# Mutating a minibinder against a worm glutaredoxin

The target was the uncharacterized monothiol glutaredoxin F10D7.3 from *Caenorhabditis elegans*.

Target sequence: MLRILTVVLALVTIATVHAELSKKKEDKTLKDLEDKIVNDVMTHKVMVYSKTYCPWSKRLKAILANYEIDDMKIVELDRSNQTEEMQEILKKYSGRTTVPQLFISGKFVGGHDETKAIEEKGELRPLLEKAHALFTNRVPVPDNGA

Starting binder: SEEEKKALIAEFKREYNEAMALVALFPKDKNVKRLKRKFDRARAIMDSSNIEELRLNIRFLKASKQALRDQRDGKGSVGDFLGPSAKD

In silico complex, binder last:
């Protein structure tokens, strides 16, 4: 019947619109994830991407623990339901998918090996100071008559 | 590649100029001044930045332009975009 054909065409049209809306939602979700990563990297003085079970991630955190960092965010990629998506986004901004990844004031410093090398050269503290990432550069308390 | 880096530098300059035009709408806003300092830092290191750093700064400029437009239009604030730890 002609009316059955009209209903089928309407259902196909509705299904096509639903597929397009679903793709738009997925694209927006990935865009929001990327915007979150970029915002975290650019607005936190020290940003670390890690996995809880990774020995190199643990060692990087141990290096950083020698400092009193006032603005550090750590994201454990293995605790996210978007782990693979986050690693692909990070590749765009660091050149690698592996953990750990350290950013200081929006600049990719490296993983464990690069961070350890910088620490051994005495260069990590100046980077953190330039980023104003350390609690303690307080001015000495003045004398009572000062 | 060097050709890709040249293209990214050109894109950075366009995004920076557009973002700065929006910054000019809020000359006394404390959070917009903080955002501008981030733009100026990125501009100062532009020529020495690698491809990944250029991509990061371009994406941040685009997101920042949207936050500035949202503030212009009463739909949001640069303060919420930067968060409470947005110290330079």

Every structure and binding outcome described here was computed rather than measured.

## 1. R41Q

The R41Q mutant scored slightly above the starting design and became the incumbent. Neither arginine nor glutamine at this position in the binder's second helix kept steady contact with the target, so the contacts did not explain the gain.

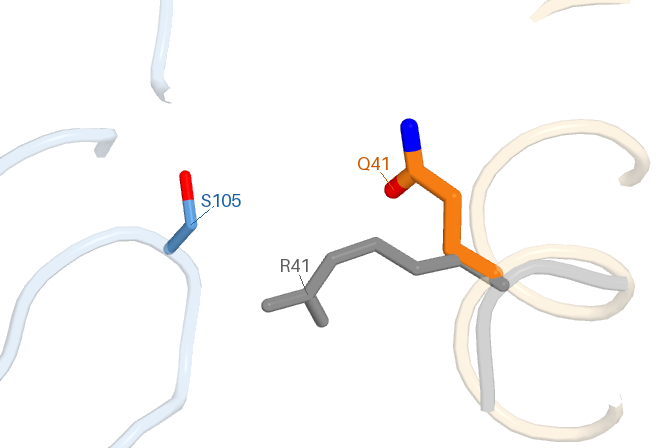
R41Q near target S105, with the old side chain in gray, the new one in orange and the target in blue. These views use one predicted model apiece and draw its polar contacts as dashes; the text counts only contacts that most of the models share.

## 2. R59K

R59K made the design less likely to bind, by the model, and was dropped. In the binder's third helix, arginine had formed salt bridges with target E34 and D35. Lysine lay against target E34, V38 and Y93 but bridged neither acid, which may have been costly in this version of the binder.

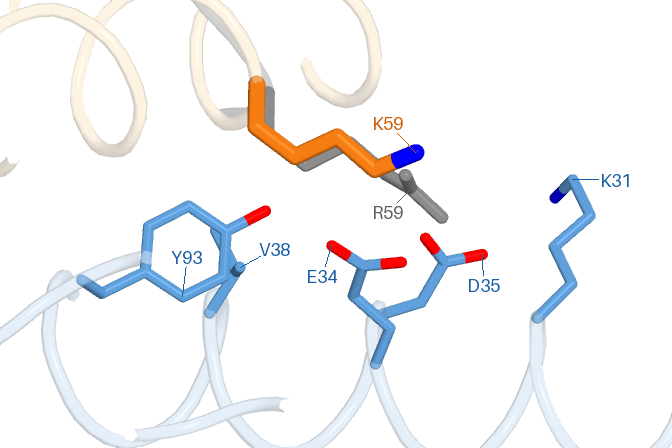
R59K with target K31, E34, D35, V38 and Y93.

## 3. E52N and E53Q

Together, E52N and E53Q scored above the incumbent, and both were carried forward. In the third helix, binder E52 had rested on target Y93, S94 and G95, while binder E53 formed a salt bridge with target K107.

The neutral amides reached the target's backbone: N52 hydrogen-bonded to target K92, and Q53 to target G106 and F108 while still touching K107. Binder L56 also picked up target F103. Amides can donate hydrogen bonds, unlike charged glutamate, which may explain the gain, though neither mutation was tested alone.

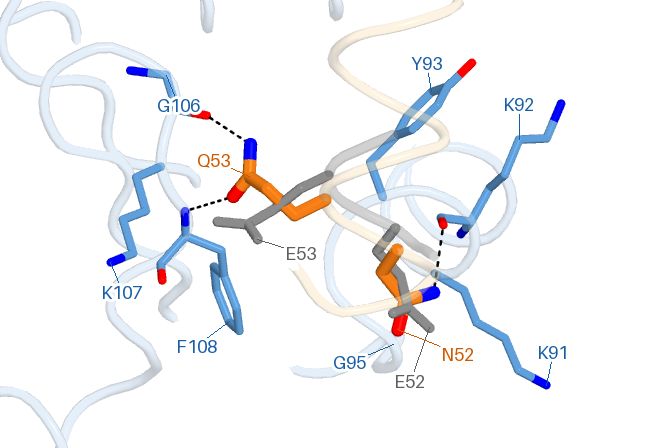
E52N and E53Q with target K91, K92, Y93, G95, G106, K107 and F108.

## 4. R37K

R37K scored about level with the incumbent and was not kept. The swap preserved a positive charge in the second helix, where neither side chain had a lasting partner on the target. New contacts elsewhere, including binder K30 against target N144, brought no evident benefit.

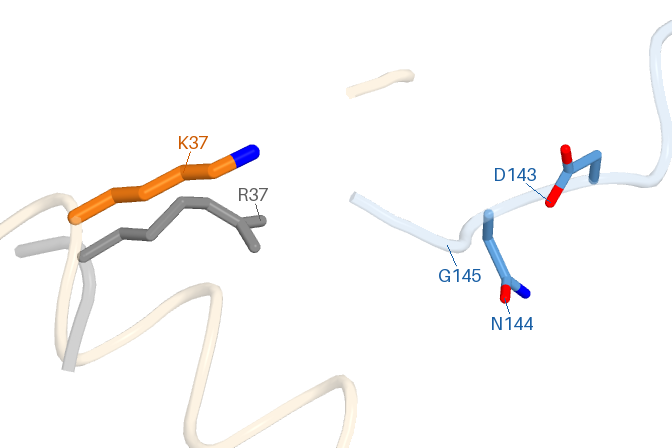
R37K with target D143, N144 and G145.

## 5. L56M

With L56M, the design scored below the incumbent, so leucine stayed. From the third helix, it had nestled among target V38, V41, M42, Y93 and F103, a largely hydrophobic patch. Methionine reached all but F103, and the backbone hydrogen bonds from binder N52 to target K92 and binder Q53 to target F108 disappeared. Branched leucine probably fitted here better than a longer, more flexible chain.

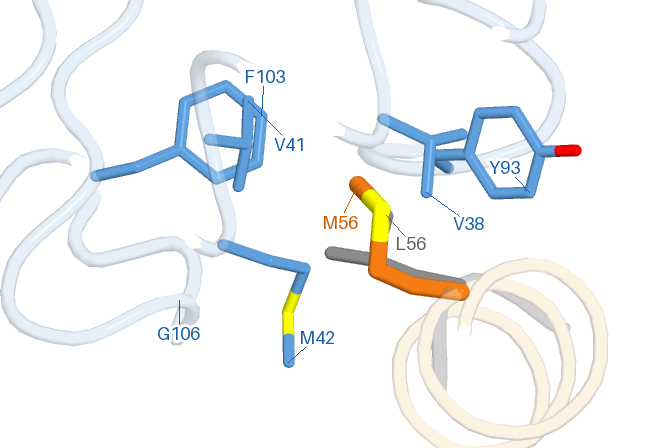
L56M with target V38, V41, M42, Y93, F103 and G106.

## 6. R59K

Tried with binder N52 and Q53 now present, R59K left the design about as likely to bind, by the model, and was not adopted. Lysine matched arginine's packing against target E34, V38 and Y93. It lost the salt bridge to E34 but this time held the one to D35, perhaps softening the change.

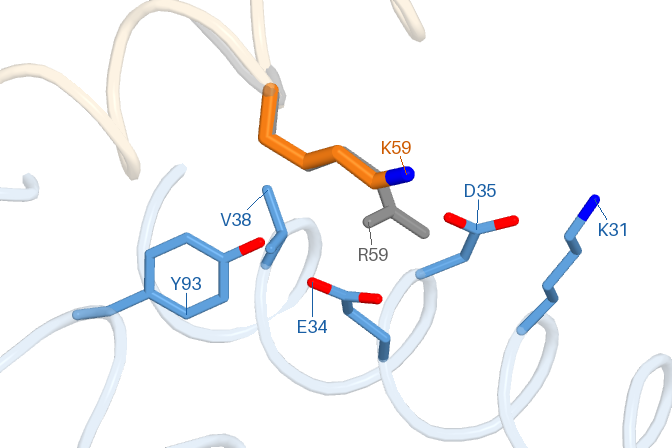
R59K alongside target K31, E34, D35, V38 and Y93.

## 7. K30S and R37E

The K30S and R37E double mutant roughly tied with the incumbent, which remained. Neither second-helix position engaged the target steadily, before or after. The binder's tail gained contacts, including a salt bridge from its D88 to target K45, to no net effect.

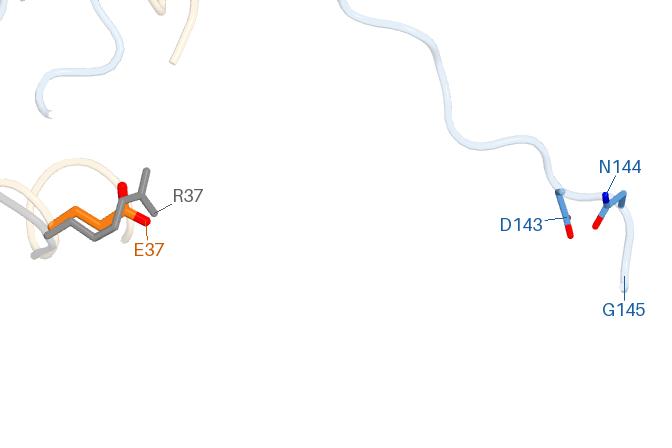
R37E with target D143, N144 and G145.

## 8. R37Q and L82H

Combining R37Q with L82H gave a mutant that scored far below the incumbent and was discarded. Binder position 37 still had no steady contact. In the fourth helix, leucine had only grazed target T43, and histidine grazed N39 and T43.

Elsewhere, some contacts formed, but binder K38 and N52 lost their hydrogen bonds to the backbone of target M42 and K92. The tolerance of position 37 in other mutants made histidine the likelier culprit, though its own faint contacts explained little.

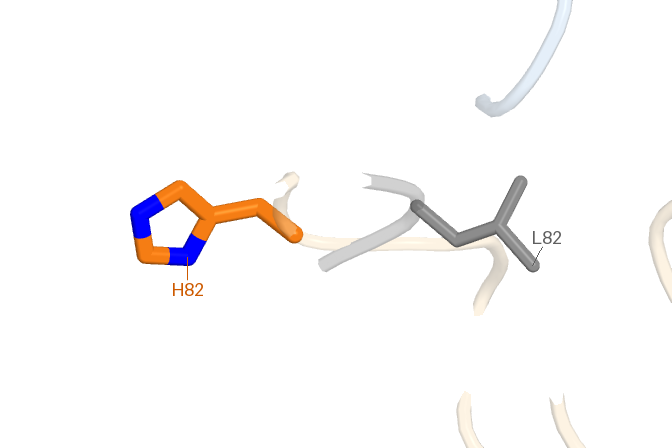
L82H, with the old binder laid onto the new pose and no target residue near enough to draw.

## 9. N52W and F60L

N52W plus F60L left the design far less likely to bind, by the model, and neither was retained. Tryptophan lay on target Y93, S94 and G95 without asparagine's hydrogen bond to K92. Leucine touched target V38 and M42, as phenylalanine had.

The binder also shifted, and its L56 lost target V38 and V41. Added bulk at 52, reduced bulk at 60, or both may have unseated the third helix.

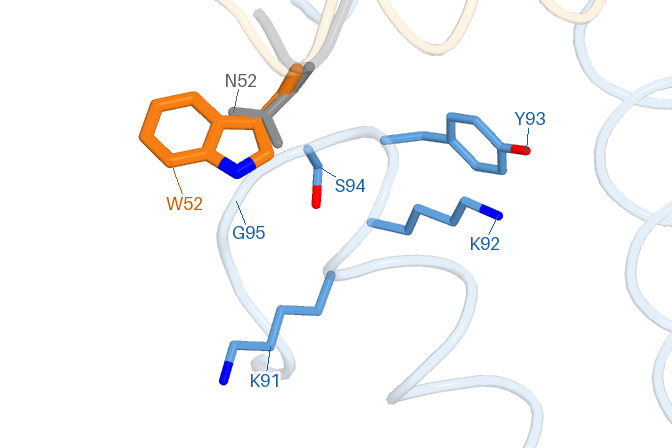
N52W with target K91, K92, Y93, S94 and G95.

## 10. R37K and D88Q

R37K with D88Q scored much like the incumbent and was set aside. Binder position 37 again had no steady partner, and the last residue of the tail only brushed target K45 in either form. Binder R59 lost its salt bridge to target E34, while the tail added contacts with target T43 and H44.

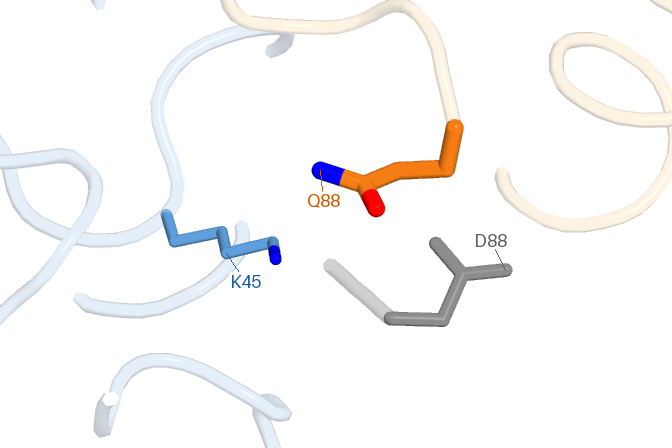
D88Q near target K45, with the old binder laid onto the new pose.

## 11. I45E and R59K

Pairing I45E with R59K produced a mutant that scored slightly above the incumbent and replaced it. In the second helix, isoleucine had made no steady contact, whereas glutamate formed a salt bridge with target K107. Binder K59 touched target E34 and V38 but lacked arginine's salt bridges, and the backbone hydrogen bonds to target K92 and F108 lapsed. Since R59K alone had never helped, the new charge pair was the likelier source of the gain.

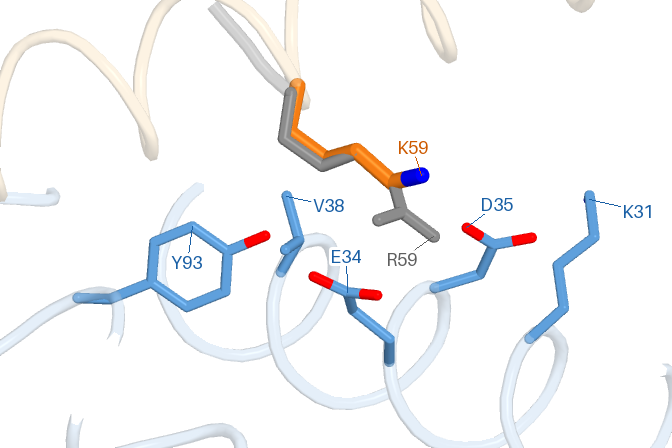
R59K beside target K31, E34, D35, V38 and Y93.

## 12. A63L

A63L made the design slightly more likely to bind, by the model, and was carried forward. Alanine had no steady contact, but leucine reached from the third helix to target D35 and V38, plausibly extending the buried surface. Binder N52 also regained its hydrogen bond to the backbone of target K92.

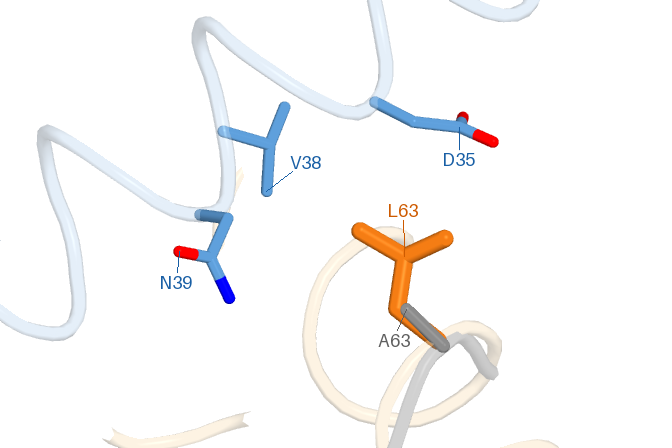
A63L with target D35, V38 and N39.

## 13. N57F

N57F scored on a par with the incumbent and was not kept. Asparagine in the third helix had skimmed target M42, and phenylalanine settled against it. Binder L56 and F60 already touched that methionine, so further coverage may have had little to offer.

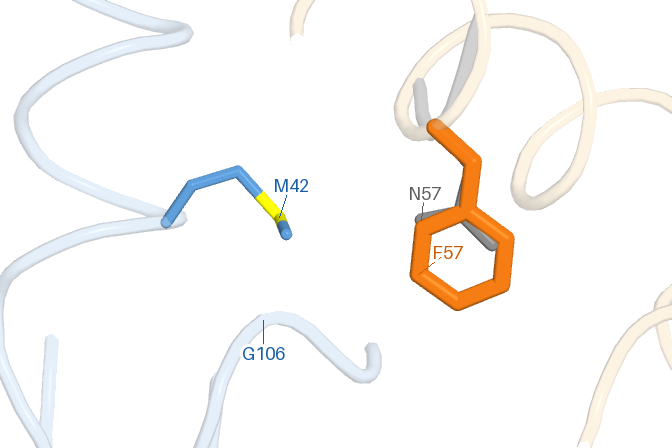
N57F with target M42 and G106.

## 14. K59Y

By the model, K59Y was about as likely to bind as the incumbent, and lysine stayed. In the incumbent, lysine formed a salt bridge with target D35. Tyrosine hydrogen-bonded to that acid instead and still lay against target E34 and V38, suggesting that a positive charge was not essential here.

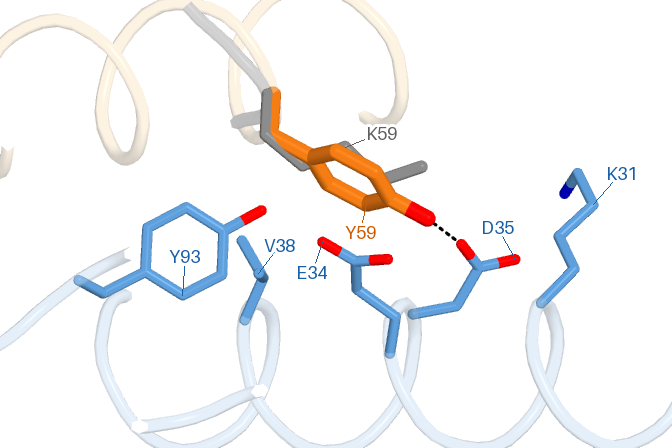
K59Y with target K31, E34, D35, V38 and Y93.

## 15. L56Y

The L56Y mutant scored far below the incumbent and was rejected. Tyrosine kept leucine's contacts with target V38, V41, M42 and Y93, added G106, and hydrogen-bonded to the backbone of M42. However, binder N52 lost its bond to target K92, as it had with L56M. The larger, more polar ring may have disturbed how the helix sat, despite its extra contacts.

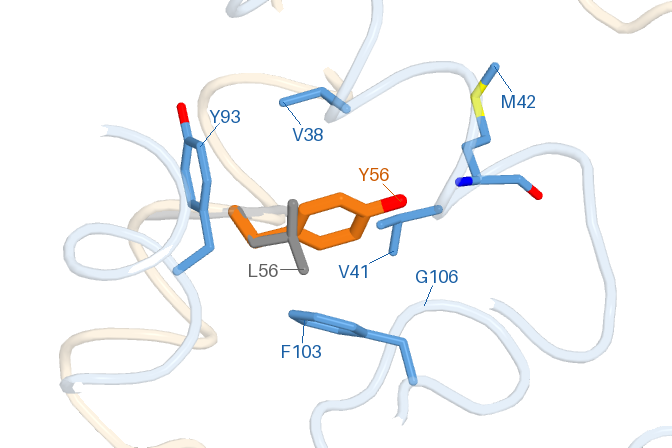
L56Y with target V38, V41, M42, Y93, F103 and G106.

## 16. L82Y

L82Y scored about even with the incumbent and was not adopted. Tyrosine leaned on target T43, which leucine had scarcely reached. Binder K38 gained hydrogen bonds to target S105, while the backbone of binder F81 lost its bond to target N39, changes that may have offset each other.

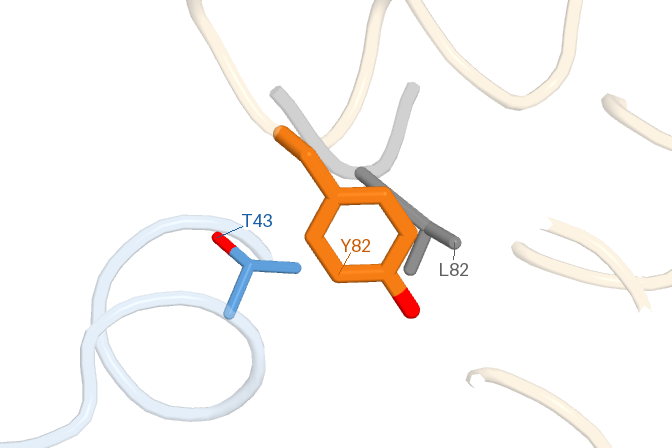
L82Y with target T43.

## The final design

The best design overall was mutant 12, carrying R41Q, I45E, E52N, E53Q, R59K and A63L. It scored far above the start, and its interface was predicted with confidence.

Final binder: SEEEKKALIAEFKREYNEAMALVALFPKDKNVKRLKRKFDQARAEMDSSNINQLRLNIKFLKLSKQALRDQRDGKGSVGDFLGPSAKD

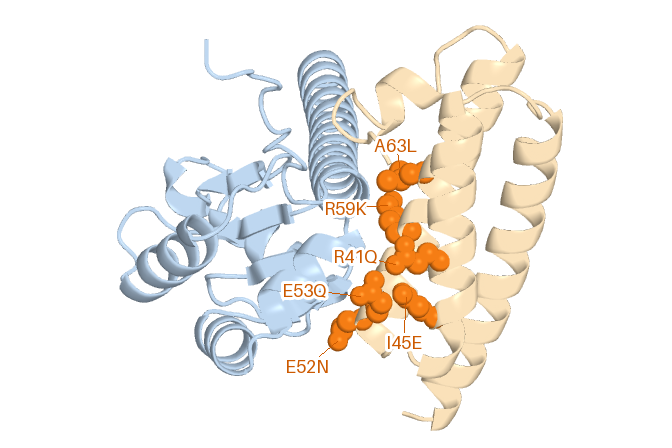
The final complex, with the target in pale blue, the binder in pale orange and side chains that differ from the start as orange spheres.

## What this target wants from a binder

The predictions favor a helix laid across target V38, V41, M42 and Y93. At its center, binder position 56 did best with leucine. Binder F60 covered target V38 and M42, and leucine at binder position 63 added a slight gain.

Around that core, the predictions favor polar partners: amides at binder positions 52 and 53 for the target backbone at K92 and G106, and glutamate at binder position 45 opposite target K107. These preferences all came from double mutants, so individual credit is uncertain. Binder position 59, facing target E34 and D35, accepted arginine, lysine or tyrosine, depending on the surrounding sequence.

The changes to avoid, by the model, are methionine and especially tyrosine at binder position 56, N52W combined with F60L, and R37Q combined with L82H. Each cost the hydrogen bond to target K92, although mutant 11 showed that losing it need not be decisive. Extra contacts alone were a poor guide, particularly those made by the binder's tail.